The target is a histidine kinase from Desulfovibrionaceae.

Target sequence: MIKRLLKYWRRWRDARRLERQIAPKVFVELSAELKDLARTASKVRHDEPEFQTRVTRIQKEMKQLGELAGKPEFRRLTTAKRLELRKSLLLSKAQLLESMHNAEPPTDTLQ

Starting binder sequence: MSSSFFGGFVALLFILAVIVILKLAALAGDGEEADEVIDRYFDEAMEARDSYSEEEQQEYVDEKQEEAERAAEER

This is the structural model for those sequences.
């Protein structure tokens, strides 16, 4: 009897926790973080035209996503869809960080 | 290195596709229509992410962007 009540309470608690992880404000914050990170990456690899094009695109996309996350249409995304979007944002963050760690032009190879 | 930008490009194109899908849903105006747009096109975007080349993913995004622009003109 007590075990059934604890099961229902855990399900309610876990559902609330999940809702906070995919609330629209999470995507506003994550998009802003990625925009700032792309701006930093632009300064780190300032002399690479292809990289500049990519990080400029990231900044534009993250601005748009941040605006859309505050609109009613965003709330129509199901839990699964928001999780997929969050996953892609985290992957982009990891890739952008990786690109800055690997991105030092060797001066001795520019002959 | 063959894997240097693999996840970055794929993830960015998918995010852009979702942005366009949300714009299309906003233009639908009706809750049921908006849900249908999201369900159909989100599944298409995920398939494009998982199965298409970068060029094909860009074409998918461009097609949806053109659709969104046409829908906005009819408003």
């Amino acid at each position: 009897m007590i075990k059934r009540l604890l099961k229902y309470w855990r399900r309610w608690r876990d559902a609330r926790r999940l809702e906070r992880q995919i609330a629209p404000k999470v995507f506003v914050e994550l998009s802003a973080e990625l925009k700032d990170l792309a701006r930093t990456a632009s300064k780190v690899r300032h002399d690479e035209p292809e990289f500049q094009t990519r990080v400029t695109r990231i900044q534009k996309e993250m601005k748009q996503l941040g605006e859309l996350a505050g609109k009613p249409e965003f709330r129509r995304l199901t839990t699964a869809k928001r999780l997929e979007l969050r996953k892609s944002l985290l992957l982009s963050k990891a890739q952008l960080l990786e690109s800055m760690h690997n991105a030092e032009p060797p001066t001795d190879t520019l002959q | 290195m063959s894997s240097s930008f693999f996840g970055g490009f794929v993830a960015l194109l998918f995010i852009l596709a979702v942005i366009v899908i949300l714009k299309l849903a906003a233009l639908a105006g009706d809750g049921e229509e908006a849900d249908e747009v999201i369900d159909r096109y989100f599944d298409e975007a995920m398939e494009a992410r998982d199965s298409y080349s970068e060029e094909e993913q860009q074409e998918y995004v461009d097609e949806k962007q053109e659709e969104a622009e046409r829908a906005a003109e009819e408003r």

All structures and outcomes described here are computational predictions, not measurements.

## Trial 1: D35T

Predicted affinity with D35T shows no real departure from the starting design. On binder helix 2, Asp35 forms a salt bridge with target Arg76, which threonine only grazes. New contacts elsewhere, from binder Leu12 to target Ser92 and binder Lys23 to target Leu68, may compensate. Asp35 stays.

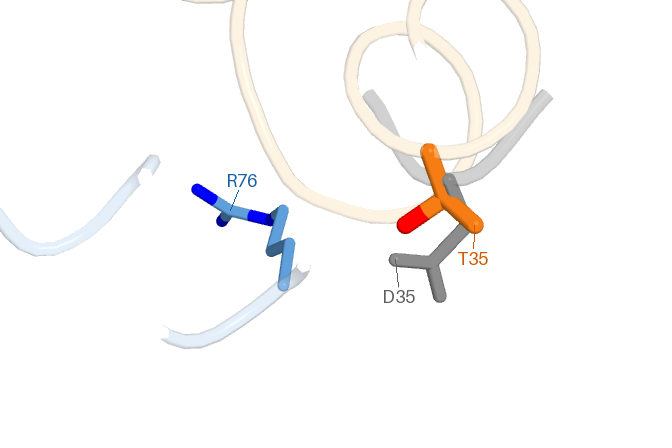
D35T beside target Arg76, with the old side chain gray, the new one orange and the target residue blue. Each close-up shows one of several predicted models, with close polar atoms joined by dashes; the text counts only contacts that most of the models share.

## Trial 2: L22R

L22R leaves the binder's predicted hold far looser. Leu22, on binder helix 1, rests against target Leu68, Glu73, Phe74 and Leu77. With arginine, the binder cannot be placed reliably, so its new contacts are unknown. A long, charged side chain probably suits this largely hydrophobic patch poorly.

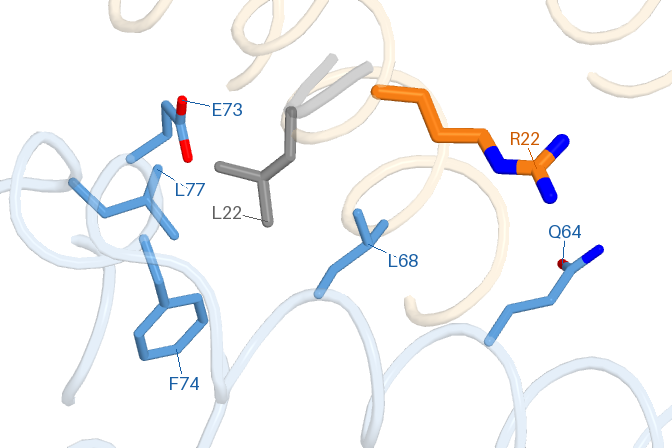
L22R among target Gln64, Leu68, Glu73, Phe74 and Leu77.

## Trial 3: Q58N

Against the best design so far, the Q58N variant loses on predicted affinity. Gln58, on binder helix 3, hydrogen-bonds to target Arg57, whereas asparagine finds no lasting partner. It carries the same amide on a chain one carbon shorter, which probably leaves the arginine out of reach.

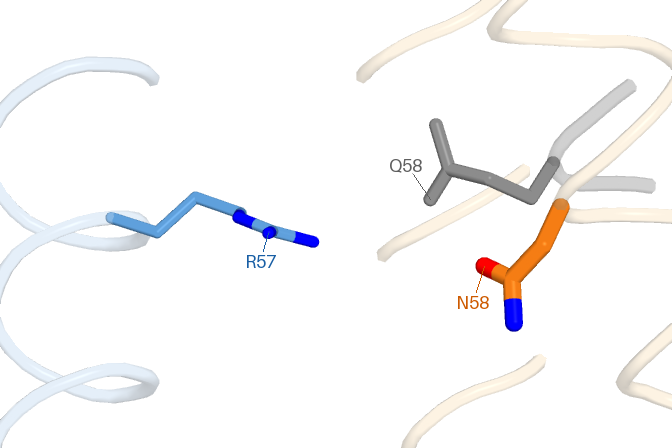
Q58N with target Arg57.

## Trial 4: A34V

Predicted affinity with A34V declines steeply. On binder helix 2, alanine and valine both lie against target Arg76, while packing against target Lys81 passes from binder Ile38 to binder Asp39. Valine is bulkier and less favorable in a helix, but these modest contact changes do not explain so large a loss.

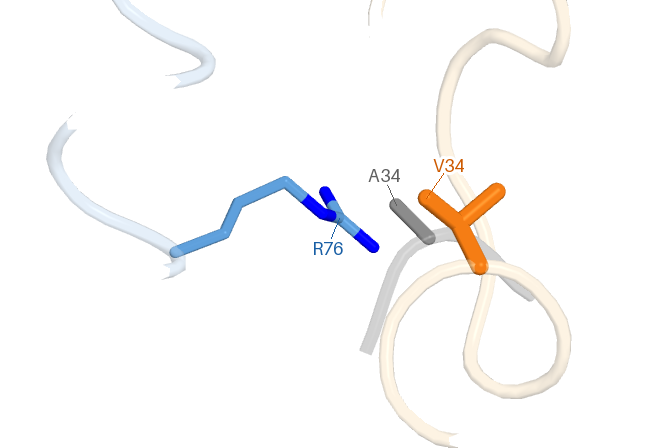
A34V with target Arg76.

## Trial 5: L16F

L16F leaves the modelled hold on the target tighter. Leu16, on binder helix 1, touches only target Glu61. Phenylalanine keeps that contact and adds target Arg57 and Ile58, while binder Leu12 picks up target Ser92. The broad ring plausibly covers the isoleucine and the hydrocarbon stems of its charged neighbors. This mutation is carried forward.

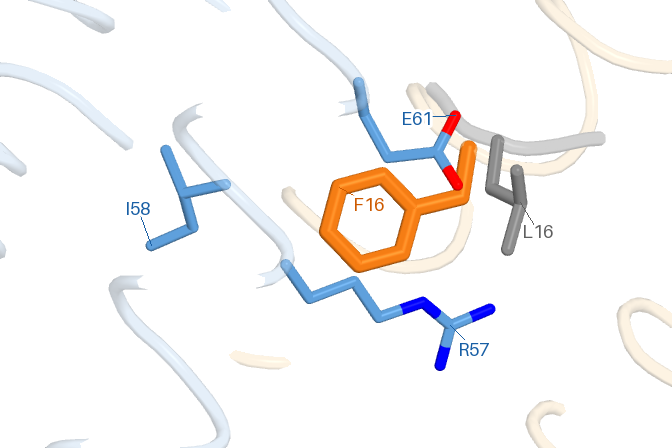
L16F with target Arg57, Ile58 and Glu61.

## Trial 6: D35T

Tried with Phe16 in place, D35T ties with the best design so far on predicted affinity. This time threonine replaces the salt bridge to target Arg76 with a hydrogen bond. Binder Ala25 also meets target Glu73, and binder Asp62 pairs with target Arg57. Two ties suggest that the charge at binder position 35 is dispensable, though Asp35 is retained.

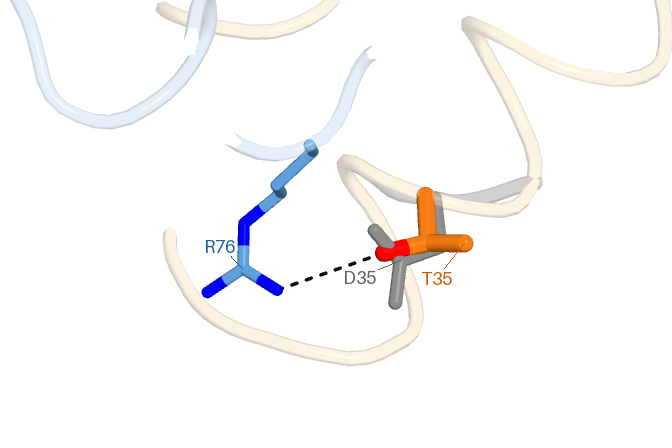
D35T with target Arg76.

## Trial 7: I15V

Predicted affinity with I15V improves on the best design so far. Like isoleucine, valine on binder helix 1 sits against target Leu85, Ser88 and Leu89. Elsewhere, binder Leu12 gains a backbone hydrogen bond to target Ser92 and binder Asp62 a salt bridge with target Arg57, while binder Leu22 parts from target Glu73. Removing one carbon may let the helix settle more comfortably. I15V is carried forward alongside L16F.

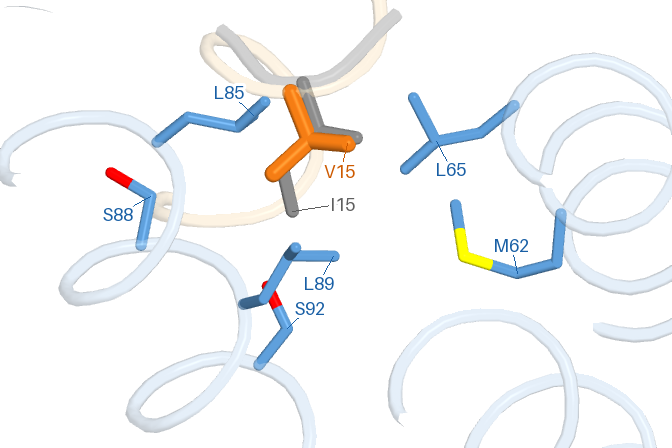
I15V among target Met62, Leu65, Leu85, Ser88, Leu89 and Ser92.

## Trial 8: A26L

A26L leaves the predicted hold much as it was. Ala26, on binder helix 1, touches target Glu73, and leucine also reaches target Lys71. These charged neighbors may offer little reward for extra hydrophobic surface. Ala26 stays.

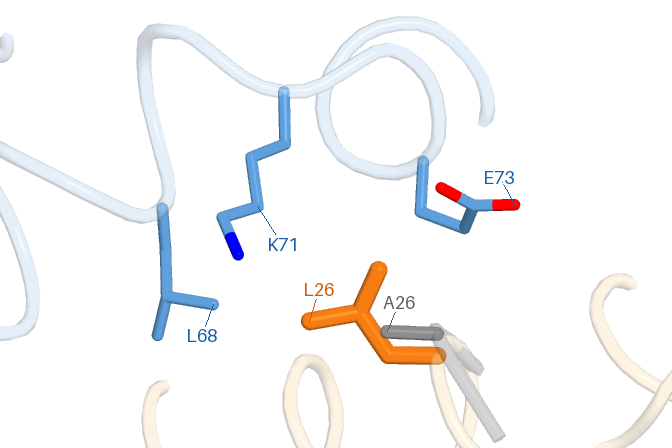
A26L with target Leu68, Lys71 and Glu73.

## Trial 9: L12M

The L12M variant ties on computed affinity and is not kept. On binder helix 1, methionine preserves leucine's packing against target Ile58 and Ser92, and the backbone hydrogen bond to that serine. It also reaches target Met62, while binder Leu22 regains target Glu73. The cost of ordering a more flexible side chain may cancel those gains.

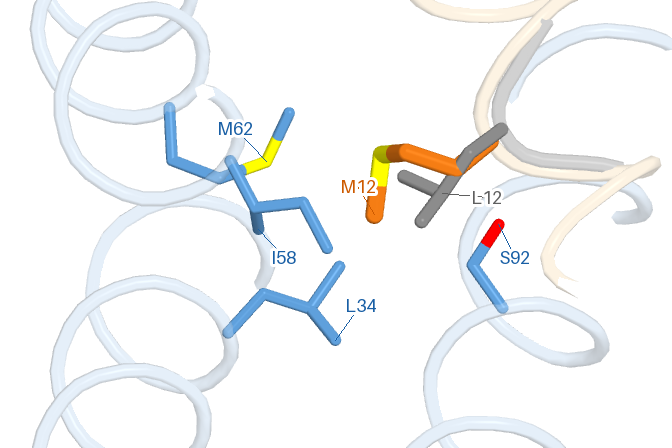
L12M among target Leu34, Ile58, Met62 and Ser92.

## Trial 10: A11V

Predicted affinity with A11V declines from the best design so far. Ala11, on binder helix 1, fits against target Ser88, Leu91 and Ser92, and valine loses the serine at 92. Binder Leu12 also loses its backbone hydrogen bond there, and binder Phe14 leaves target Glu84, although binder Phe5 gains target Phe51. The branched side chain may wedge the helix away from a close fit.

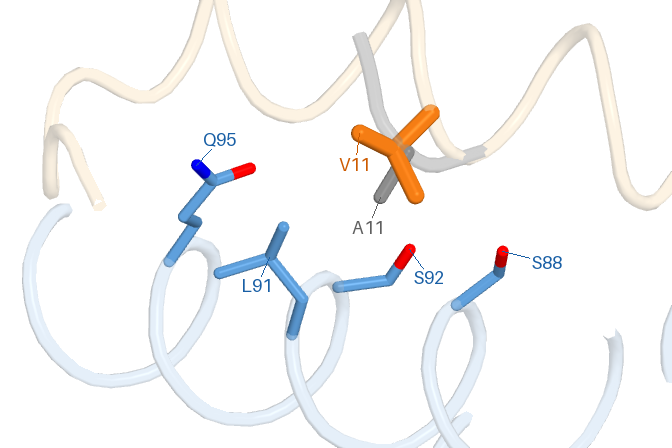
A11V with target Ser88, Leu91, Ser92 and Gln95.

## Trial 11: S2N

S2N leaves the expected hold essentially unchanged. In the binder's N-terminal loop, neither serine nor asparagine keeps a consistent contact with the target, which probably explains the tie. Ser2 remains.

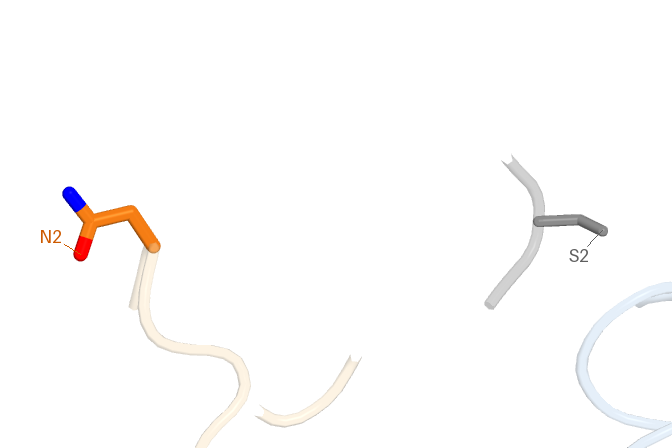
S2N, with the old binder laid onto the new pose and no target residue near enough to draw.

## Trial 12: A25H

Against the best design so far, the A25H variant loses heavily on predicted affinity. Ala25, on binder helix 1, lies against target Glu73, but histidine has no stable target partner.

Contacts shift far from the mutation. Binder Phe16 loses target Arg57 and Ile58, and binder Phe14 loses target Glu84. Meanwhile, binder Gly8, Leu12 and Leu13 pick up target Gln95, Met62 and Arg57, respectively. The bulky ring may reposition the whole helix, trading useful contacts for poorer ones.

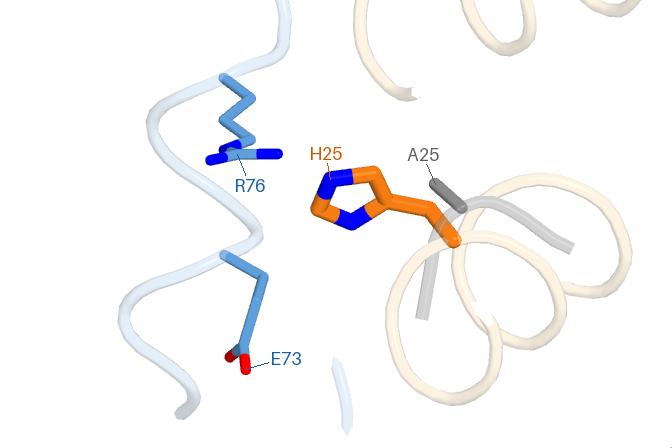
A25H with target Glu73 and Arg76.

## Trial 13: L12I

Predicted affinity with L12I stays about level with the best design so far. Isoleucine keeps leucine's contacts with target Ile58 and Ser92, including the backbone hydrogen bond. Binder Leu22 regains target Glu73 and binder Glu54 forms a salt bridge with target Arg54, without evident benefit. Together with L12M, this suggests that several similarly sized hydrophobic residues fit here. Leu12 stays.

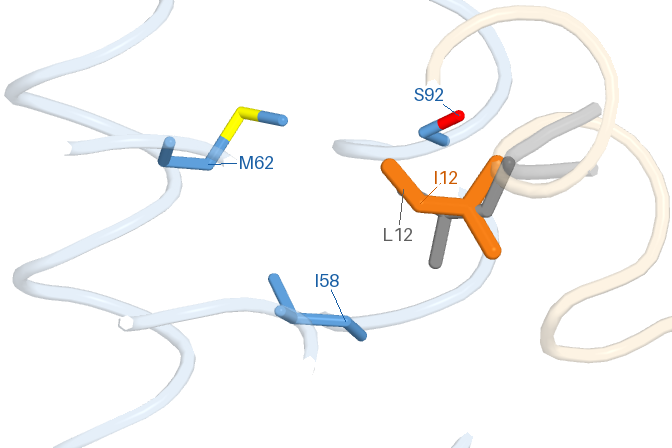
L12I with target Ile58, Met62 and Ser92.

## Trial 14: V18L

V18L leaves the predicted hold looser. On binder helix 1, both residues touch target Leu85 and no other contact changes, so the contacts do not explain the loss. Leucine may simply be too long for the space.

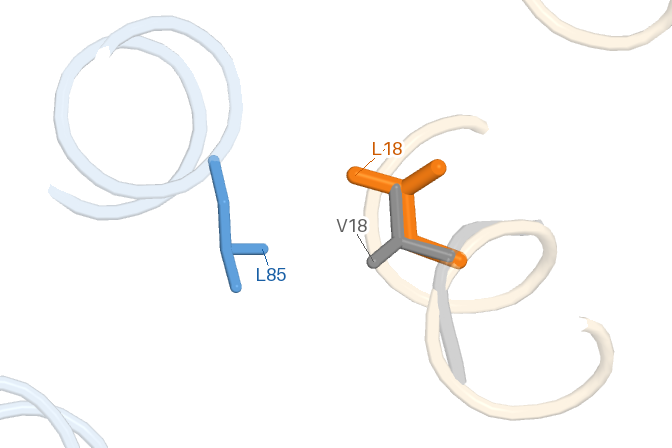
V18L with target Leu85.

## Trial 15: G7Q

The G7Q variant loses by a wide margin on predicted affinity. Gly7, in the binder's N-terminal loop, makes a backbone hydrogen bond to target Arg54. Glutamine makes no persistent contact, and binder Gln65 loses its hydrogen bond to target Arg57. Glycine can adopt backbone angles that strain other residues, and the loop may need that freedom.

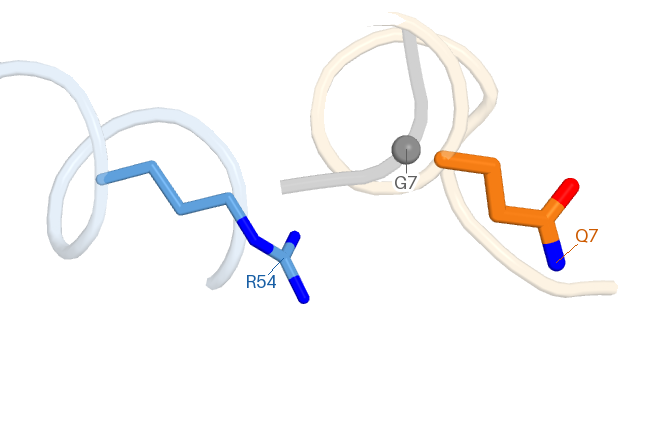
G7Q with target Arg54.

## Trial 16: L22I

Predicted affinity with L22I shows no clear change. On binder helix 1, isoleucine keeps leucine's contacts with target Leu68 and Phe74 and trades target Leu77 for Glu73. Set beside L22R, this suggests that hydrophobic character matters more here than exact branching. Leu22 is retained.

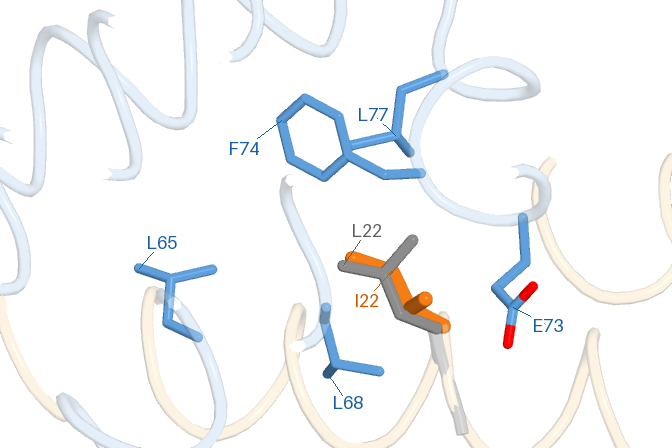
L22I among target Leu65, Leu68, Glu73, Phe74 and Leu77.

## What the target wants

The best design overall carries L16F and I15V. It is predicted to bind better than the starting design, and its interface is modelled with confidence.

Final binder sequence: MSSSFFGGFVALLFVFAVIVILKLAALAGDGEEADEVIDRYFDEAMEARDSYSEEEQQEYVDEKQEEAERAAEER

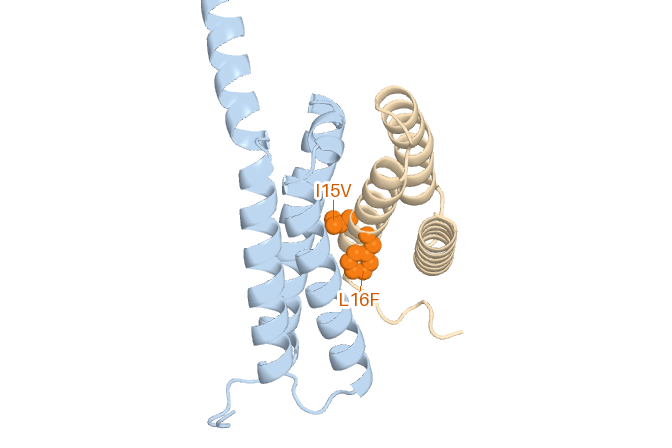
The whole final complex, with the target pale blue, the binder pale orange and the side chains changed by I15V and L16F as orange spheres.

The predictions favor a closely fitted hydrophobic face on binder helix 1. This means phenylalanine at 16 against target Arg57, Ile58 and Glu61, and compact valines at 15 and 18 against target Leu85. Binder position 12 accepts leucine, isoleucine or methionine, and position 22 accepts leucine or isoleucine.

Around that face, binder Asp35, Asp39, Arg49 and Asp62 form modelled salt bridges with target Arg76, Lys81, Glu84 and Arg57, respectively. Only position 35 is tested, and threonine serves about as well there.

The predictions also favor keeping the binder's small residues: glycine at 7 and alanine at 11, 25 and 34. They argue against enlarging these, placing arginine at 22, lengthening Val18 to leucine or shortening Gln58 to asparagine.